The target is 3-dehydroquinate dehydratase from Thermodesulfovibrio yellowstonii: MLLQNIPAIAVVLKDKDVLSIPKEELKGADLIELRVDMFEKTENISDIFETAKRKYNLPLLCTIRLPEEGGKREIKNRVEIYQAVIPFCNFFDIEIFSNEAPFLRQLSIKNNITLIGSYHNFINTPSMEQLEEVFDRGKTMGMDIIKIATMVNEKKDIETLLYFTLRHKLDRIIVLGMGQKGIPSRIINPVFGSMITYASLNEISAPGQIHLKDMVHIFKVMGLRG

The starting design is a 70-residue minibinder: MKRYAVDRELLYSGGFPVPASEDGKENGYAYYFKIKKRLELVDMDDRKWYKLEKDEEDEDFVYFLGEEIK

Backbone model:
């Protein structure tokens, strides 16, 4: 299933959200990211994905975020879980520097899953040279889309992320600044080549995330939505 | 220390990633990372990354010693 809009709005859900949130609340979302590291229960993961596919009829992105890149908890056997949810997913996210990345690349090719290779820096925004090194690694490993999410501590960080986005506008990239000061990048970078922006629904406490309704409205104002 | 053999023709043609063998068993892939200018291998049996240093070369293969990264 292809994304109907690019730049796309991904709404982030966990297992209890799938069980409680009606389809109408996802109006304007282009895909659903299921953050398995945030699931309350791990024994019914495939059932949650099947339910989400049936209930929402949107592309699904499976993310089992590593703790060292911002995940809520360690999930052993991540590769096996990714494999189990293949029938329901269109996208996987795997950290570029993780030991599992090459395995997920093979798995994603075999099953026609679009693989997002991700990098998260919760401390700062690295230099342009360091961001290019991350991009080179992801591209060399065969990631379909390269995602860079870095903490914004000052205005210069937003400039760096925007310049990186512009330099790579012909590549398939996702580039965003985390934190309260990073909010402008979540709005502007999609205009200039960032393929997916992420939005929240029930948990407004996530730093720098914009609520789905607000993101859809902002995209309409900017001419990115009809 | 792990030792990997890579097909010489494939390596020098630049068609990365290239398959690599340990003790005659194909078990890895070598990648060339352009910005670091470094050859790295993922070993699919032990799920680890190795920095490669050229050891030997014959008419068919280039042999590398692998130093574990992290």
């Amino acid at each position: 299933m292809l994304l109907q809009n690019i730049p796309a709005i991904a709404v982030v859900l966990k297992d209890k959200d799938v069980l409680s949130i009606p389809k109408e609340e996802l109006k304007g979302a282009d895909l659903i990211e299921l953050r398995v590291d945030m699931f309350e229960k791990t024994e019914n993961i495939s059932d949650i994905f099947e339910t989400a596919k049936r209930k929402y009829n949107l592309p699904l992105l499976c993310t089992i975020r590593l703790p060292e890149e911002g995940g809520k908890r360690e999930i052993k056997n991540r590769v096996e879980i990714y494999q189990a949810v293949i029938p329901f997913c269109n996208f996987f996210d795997i950290e570029i520097f993780s030991n599992e990345a090459p395995f997920l690349r093979q798995l994603s090719i075999k099953n026609n899953i679009t693989l997002i290779g991700s990098y998260h820096n919760f401390i700062n925004t690295p230099s342009m040279e360091q961001l290019e090194e991350v991009f080179d690694r992801g591209k060399t490993m065969g990631m379909d889309i390269i995602k860079i999410a870095t903490m914004v501590n000052e205005k210069k960080d937003i400039e760096t992320l925007l310049y990186f986005t512009l330099r790579h506008k012909l590549d398939r990239i996702i580039v965003l600044g985390m934190g309260q000061k990073g909010i402008p990048s979540r709005i502007i970078n999609p205009v200039f080549g960032s393929m997916i922006t992420y939005a929240s629904l029930n948990e407004i406490s996530a730093p720098g995330q914009i609520h789905l309704k607000d993101m859809v409205h902002i995209f309409k104002v900017m001419g990115l939505r009809g | 220390m792990k030792r990997y053999a890579v097909d010489r023709e494939l390596l020098y043609s630049g068609g990365f990633p290239v398959p690599a063998s340990e003790d005659g068993k194909e078990n890895g892939y070598a990648y060339y990372f352009k910005i670091k200018k470094r050859l790295e291998l993922v070993d699919m049996d032990d799920r680890k990354w190795y920095k490669l240093e050229k050891d030997e070369e014959d008419e068919d293969f280039v042999y590398f010693l692998g130093e574990e990264i992290k």

The target site combines nonpolar side chains (Pro102, Phe103, Met141), polar ones (Asn99, Gln106, Thr140) and an acidic stretch of helix (Glu132, Glu133, Asp136) beside Arg137. Below, residues numbered up to 70 are the binder's and all higher numbers are the target's. Every structure and outcome reflects a computational prediction of the interface, and none is a laboratory measurement. Each mutant is made from, and compared with, the best design so far, called the baseline.

The first mutant carries Val42→Phe, Met44→Phe and Tyr63→Phe. The starting design has no reliable placement on the target, so the old residues have no assignable contacts. Together, the substitutions are expected to help, and this becomes the baseline. Phe42, on a strand, and Phe44, in a loop, both lie against target Pro102 and Phe103, reaching Asn99 and Gln106 respectively, while Phe63 makes no lasting contact. Aromatic rings covering a nonpolar patch plausibly explain the gain, although no substitution is tested alone.

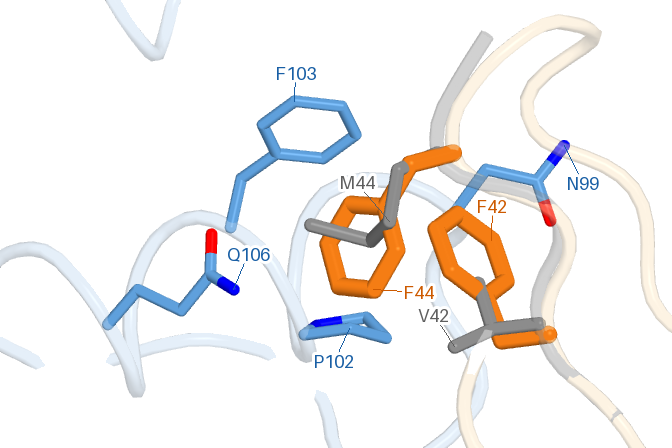
Val42→Phe and Met44→Phe beside target Asn99, Pro102, Phe103 and Gln106, with old side chains gray, new ones orange and target residues blue. Dashes in these pictures mark polar contacts in a single prediction; some don't hold up in repeat predictions, and the text doesn't count them.

Next come Phe33→Asn, Ile35→Arg and Phe63→Tyr. Strand residue Phe33 rests on target Arg137, Thr140 and Met141. Loop residue Ile35 lies along Glu132, Glu133 and Asp136, with a backbone hydrogen bond to Asp136. The mutant is expected to reduce affinity sharply. It has no dependable pose, perhaps because the small, polar asparagine cannot replace the ring's packing.

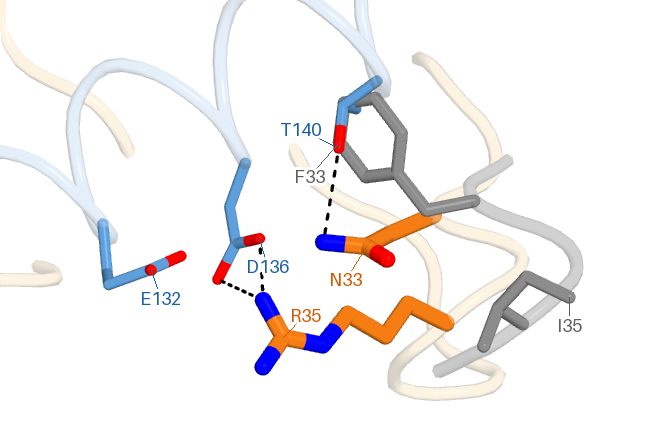
Phe33→Asn and Ile35→Arg, with the two binders superimposed, near target Glu132, Asp136 and Thr140.

Gly28→Ala and Asp43→Asn alter strand positions that do not consistently touch the target. This pair is expected to help greatly and is carried forward. Neither new residue makes steady contact either, but binder Pro17 now meets target Arg105 and Met141, and binder Tyr29 meets Gln106. The effect seems indirect: alanine may stiffen its strand, or removing a charge between Phe42 and Phe44 may let the binder settle differently.

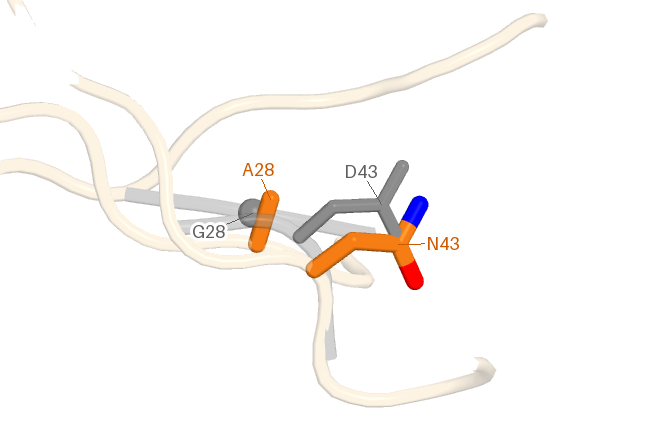
Gly28→Ala and Asp43→Asn, with no target residue near enough to draw.

In Gly15→Leu with Lys51→Arg, the loop glycine only grazes target Lys139 and Thr140, and the lysine has no regular partner. A large loss of affinity is expected. The binder can no longer be placed with confidence, which these sparse contacts do not explain.

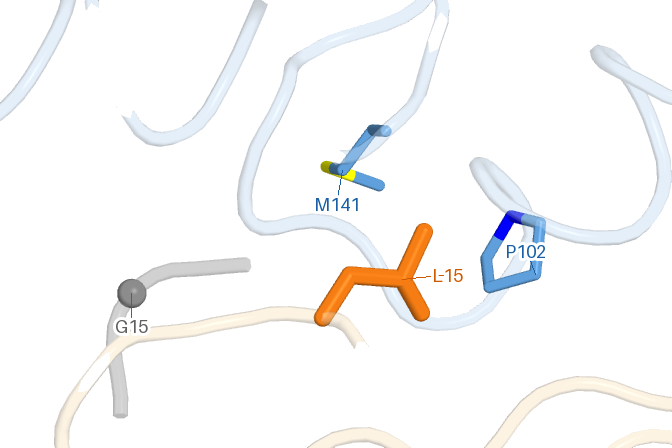
Gly15→Leu, with the binders superimposed, near target Pro102 and Met141.

Another mutant combines Tyr31→Phe, Phe44→Tyr and Leu65→Tyr. Tyr31 sits against target Thr140 and Met141, Phe44 covers Pro102, Phe103 and Gln106, and Leu65 has no stable contact. The set is expected to hurt badly, leaving no trustworthy pose. Removing one hydroxyl and adding another at the interface may disturb packing, but the effects cannot be separated.

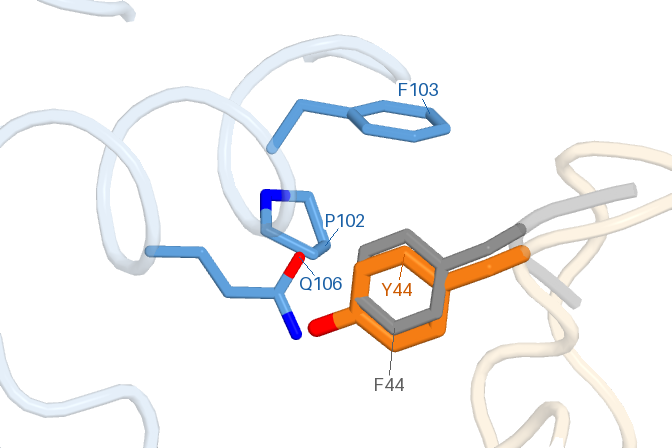
Phe44→Tyr beside target Pro102, Phe103 and Gln106.

Pro17→Met, Phe33→Asn and Glu40→Asp all change interface residues: Pro17 touches target Arg105 and Met141, Phe33 lies over Arg137, Thr140 and Met141, and Glu40 forms a salt bridge with Arg137. Affinity is expected to fall steeply, and the placement becomes uncertain. Loss of the ring is again a suspect, though a looser loop or an acid with shorter reach could contribute.

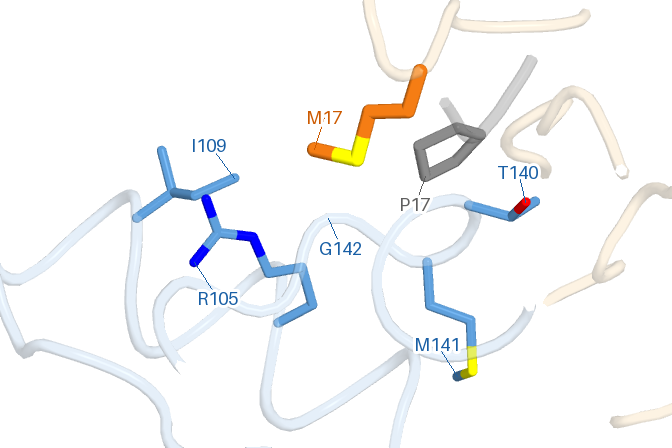
Pro17→Met among target Arg105, Ile109, Thr140, Met141 and Gly142.

Phe33→Trp enlarges the ring over target Arg137, Thr140 and Met141, while Lys36→Tyr replaces a loop residue resting on Glu133. The pair is expected to hurt considerably. Trp33 keeps the same partners, Tyr36 hydrogen-bonds to Glu133, and Pro17 gains Gly142. However, Tyr29 shifts from Gln106 to Arg105, Lys34 loses its backbone hydrogen bond to Asp136, and Ile35 leaves Glu132. The added bulk may push neighboring residues out of register.

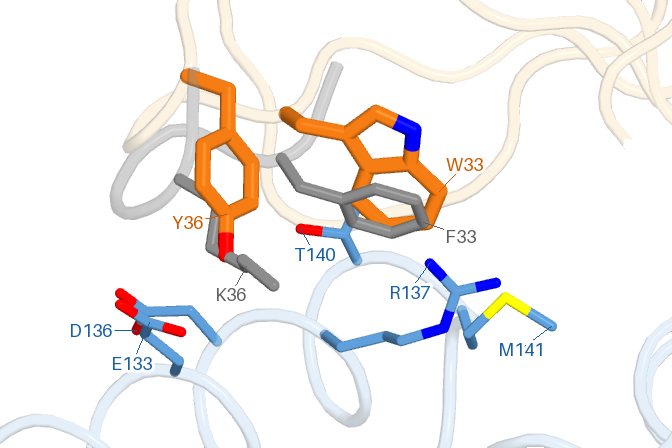
Phe33→Trp and Lys36→Tyr against target Glu133, Asp136, Arg137, Thr140 and Met141.

Consider Phe16→Val, Pro17→Asn and Phe33→Asp. Phe16 brushes target Thr140, whereas Pro17 and Phe33 both press on Met141 and nearby residues. This combination is expected to reduce affinity greatly, and no reliable pose emerges. Polar and charged groups are probably poor covers for the methionine.

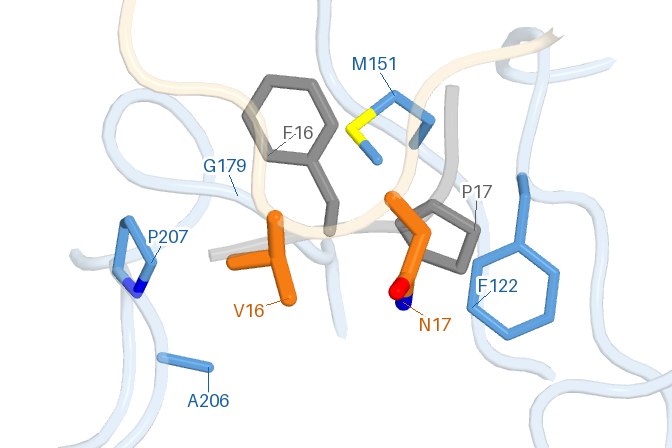
Phe16→Val and Pro17→Asn, with the binders superimposed, near target Phe122, Met151, Gly179, Ala206 and Pro207.

Gly15→Asn, Phe16→Thr and Ile35→Lys change the loop residues skimming target Thr140 and the one lying along the acidic helix. Little change in affinity is expected, so the baseline stays. Positions 15 and 16 remain peripheral, and Lys35 preserves the isoleucine's contacts, presumably through its long aliphatic stem. New contacts elsewhere, including a backbone hydrogen bond from Gly14 to target Thr140, bring no net benefit.

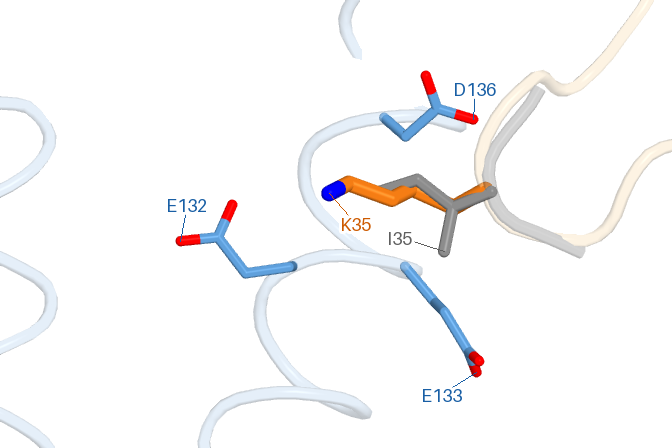
Ile35→Lys beside target Glu132, Glu133 and Asp136.

The next substitutions are Phe44→Val, Trp49→Phe and Lys70→Tyr. Phe44 contacts target Pro102, Phe103 and Gln106, Trp49 spans Pro102 and Met141, and Lys70 has no steady partner. The mutant is expected neither to help nor to hurt and is set aside. Val44 retains only Phe103, Phe49 keeps the tryptophan's partners, and Tyr70 lies against Phe97 and Arg137, hydrogen-bonding to the latter. Gains at the terminus may offset losses at position 44.

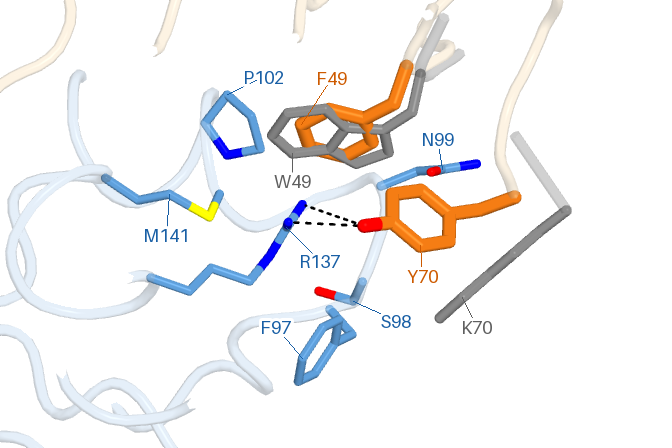
Trp49→Phe and Lys70→Tyr with target Phe97, Ser98, Asn99, Pro102, Arg137 and Met141.

Ile35→Arg and Phe44→Tyr revisit the residues on the target's acidic helix and its Pro102 patch. They are expected to reduce affinity markedly. Arg35 forms salt bridges with Glu129 and Glu132, and Tyr44 hydrogen-bonds to Gln106, but Arg35 also approaches target Arg167, and the packing of Pro17 and Tyr29 disappears. Charge repulsion and lost packing may outweigh the attractive new bonds.

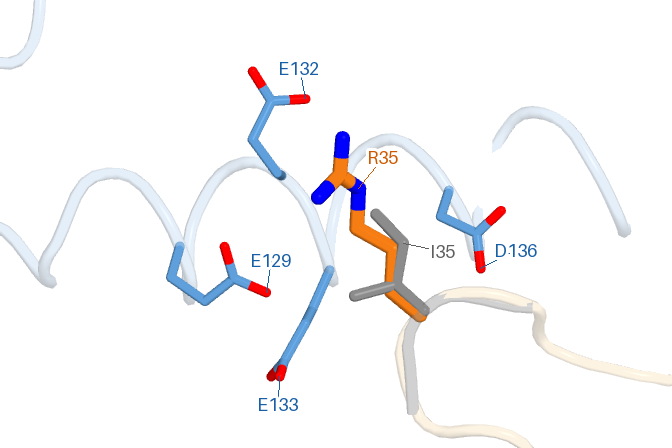
Ile35→Arg beside target Glu129, Glu132, Glu133 and Asp136.

Phe33→Asp, Phe42→Gln and Trp49→Tyr replace strand aromatics that together cover target Pro102, Phe103 and Met141. The change is expected to hurt severely. No convincing pose remains, consistent with this nonpolar surface being poorly served by more polar side chains.

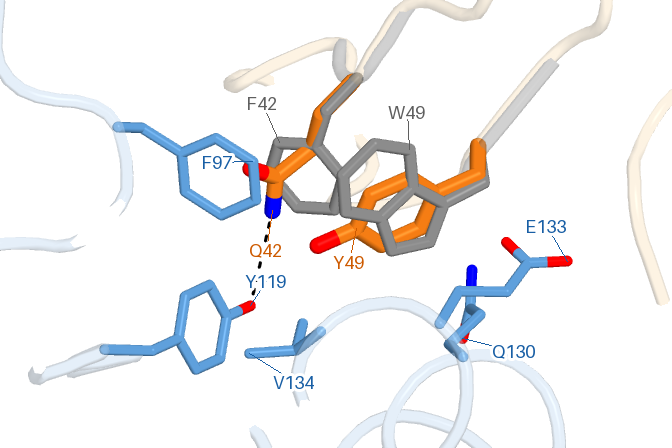
Phe42→Gln and Trp49→Tyr, with the binders superimposed, near target Phe97, Tyr119, Gln130, Glu133 and Val134.

With Asp23→Glu, Ile35→Gly and Arg47→Ala, the old aspartate has no persistent contact, the isoleucine lines the acidic helix, and the arginine leans on target Phe103. Much weaker binding is expected. Ala47 still reaches Phe103, but Gly35 keeps only the backbone hydrogen bond to Asp136. Lys34 gains packing there, while Pro17 and Tyr29 lose theirs. Glycine probably costs both contact surface and loop rigidity.

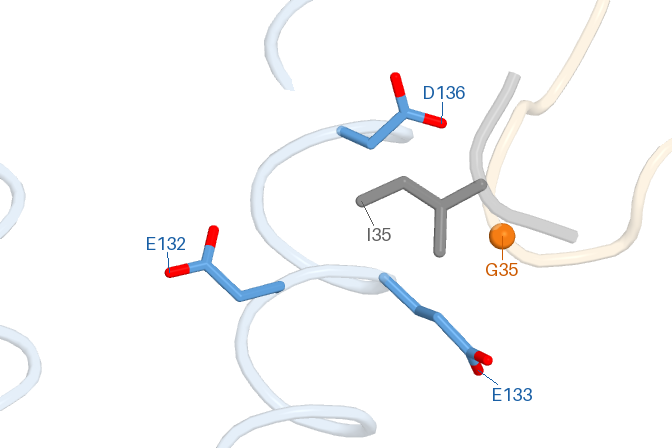
Ile35→Gly beside target Glu132, Glu133 and Asp136.

Gly15→Leu returns, now with Glu22→Tyr and Arg38→Glu. The glycine grazes target Lys139 and Thr140, and the other two are strand residues without steady contacts. This mutant is expected to enhance affinity and becomes the baseline. Leu15 still touches only lightly, Tyr22 and Glu38 find no lasting partner, and Gly14 gains a backbone hydrogen bond to Thr140. That bond appeared earlier without net benefit, so the contacts explain little. Leu15 also occurs in the unfavorable mutant with Arg51, showing how much the accompanying substitutions matter.

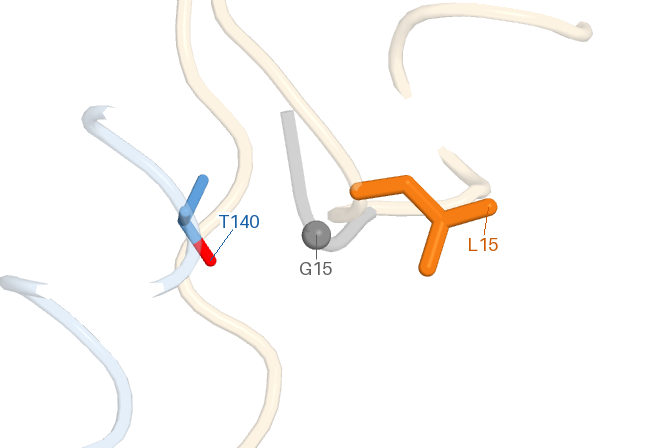
Gly15→Leu next to target Thr140.

Phe33→Tyr, Lys34→Asp and Ile35→Arg rewrite a continuous segment. Phe33 covers target Arg137, Thr140 and Met141, and both loop residues make backbone hydrogen bonds to Asp136. The trio is expected to hurt greatly, with no secure placement. An acid near Asp136, an added hydroxyl or the arginine could each be responsible.

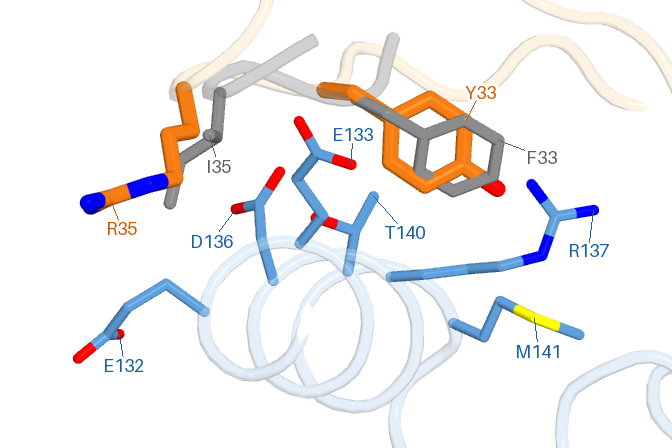
Phe33→Tyr and Ile35→Arg with target Glu132, Glu133, Asp136, Arg137, Thr140 and Met141.

Now take Phe16→Ser, Ile35→Tyr and Arg47→Met. Phe16 skims target Thr140, Ile35 lines the acidic helix, and Arg47 touches Phe103 and makes a backbone hydrogen bond to Asn99. The substitutions are expected to reduce affinity and are not kept. Tyr35 extends its packing to Glu129 and Lys70 bonds to the Phe97 backbone, but Met47 makes only glancing contacts. Phe42 also leaves Phe103, and Tyr29 loses its hydrogen bond to Gln106, suggesting that the interface loosens around Phe103.

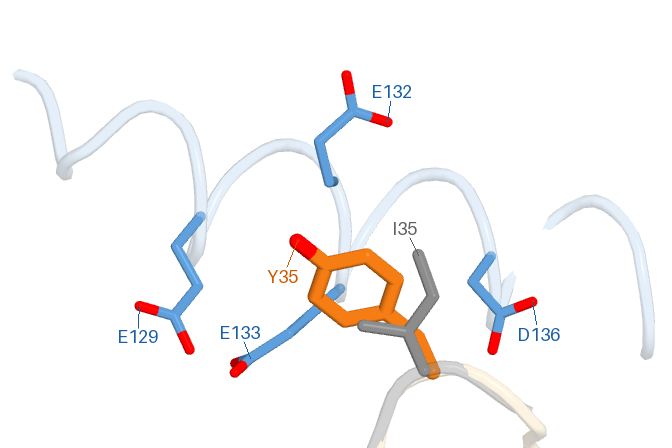
Ile35→Tyr beside target Glu129, Glu132, Glu133 and Asp136.

The best design overall, expected to bind far better than the start, carries Gly15→Leu, Glu22→Tyr, Gly28→Ala, Arg38→Glu, Val42→Phe, Asp43→Asn, Met44→Phe and Tyr63→Phe: MKRYAVDRELLYSGLFPVPASYDGKENAYAYYFKIKKELELFNFDDRKWYKLEKDEEDEDFVFFLGEEIK

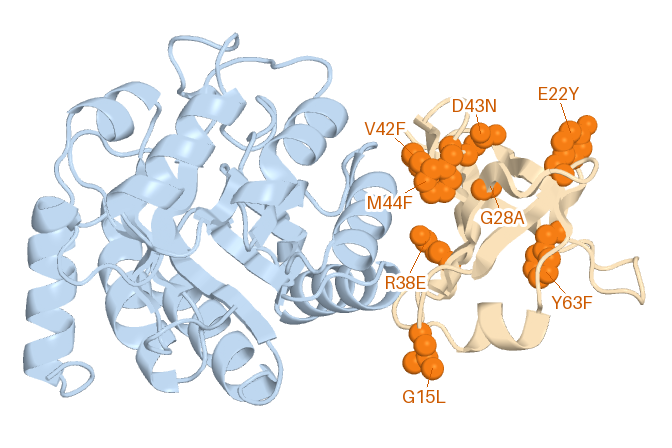
The whole final complex, with the target pale blue, the binder pale orange and side chains that differ from the start as orange spheres.

For this target, the predictions favor a broad, largely aromatic binder face: Phe42 and Phe44 over target Pro102 and Phe103, Trp49 between Pro102 and Met141, and Pro17, Tyr31 and Phe33 around Met141. Smaller nonpolar residues at 44 and 49 appear tolerable, at least alongside Tyr70. Position 35 suits an aliphatic surface against the acidic helix, from isoleucine or lysine. Polar links complete the interface: Glu40 to target Arg137, Tyr29 to Gln106, and backbone hydrogen bonds to Asn99, Asp136 and Thr140. Away from direct contact, Ala28 and Asn43 are favored as a pair.

The predictions disfavor every mutant that replaces Phe33, even with another aromatic, and every one with arginine, glycine or tyrosine at 35 or tyrosine at 44, although none of these substitutions is tested alone. On the whole, they favor preserving the packing around target Met141 and Phe103 over adding polar bonds at its expense.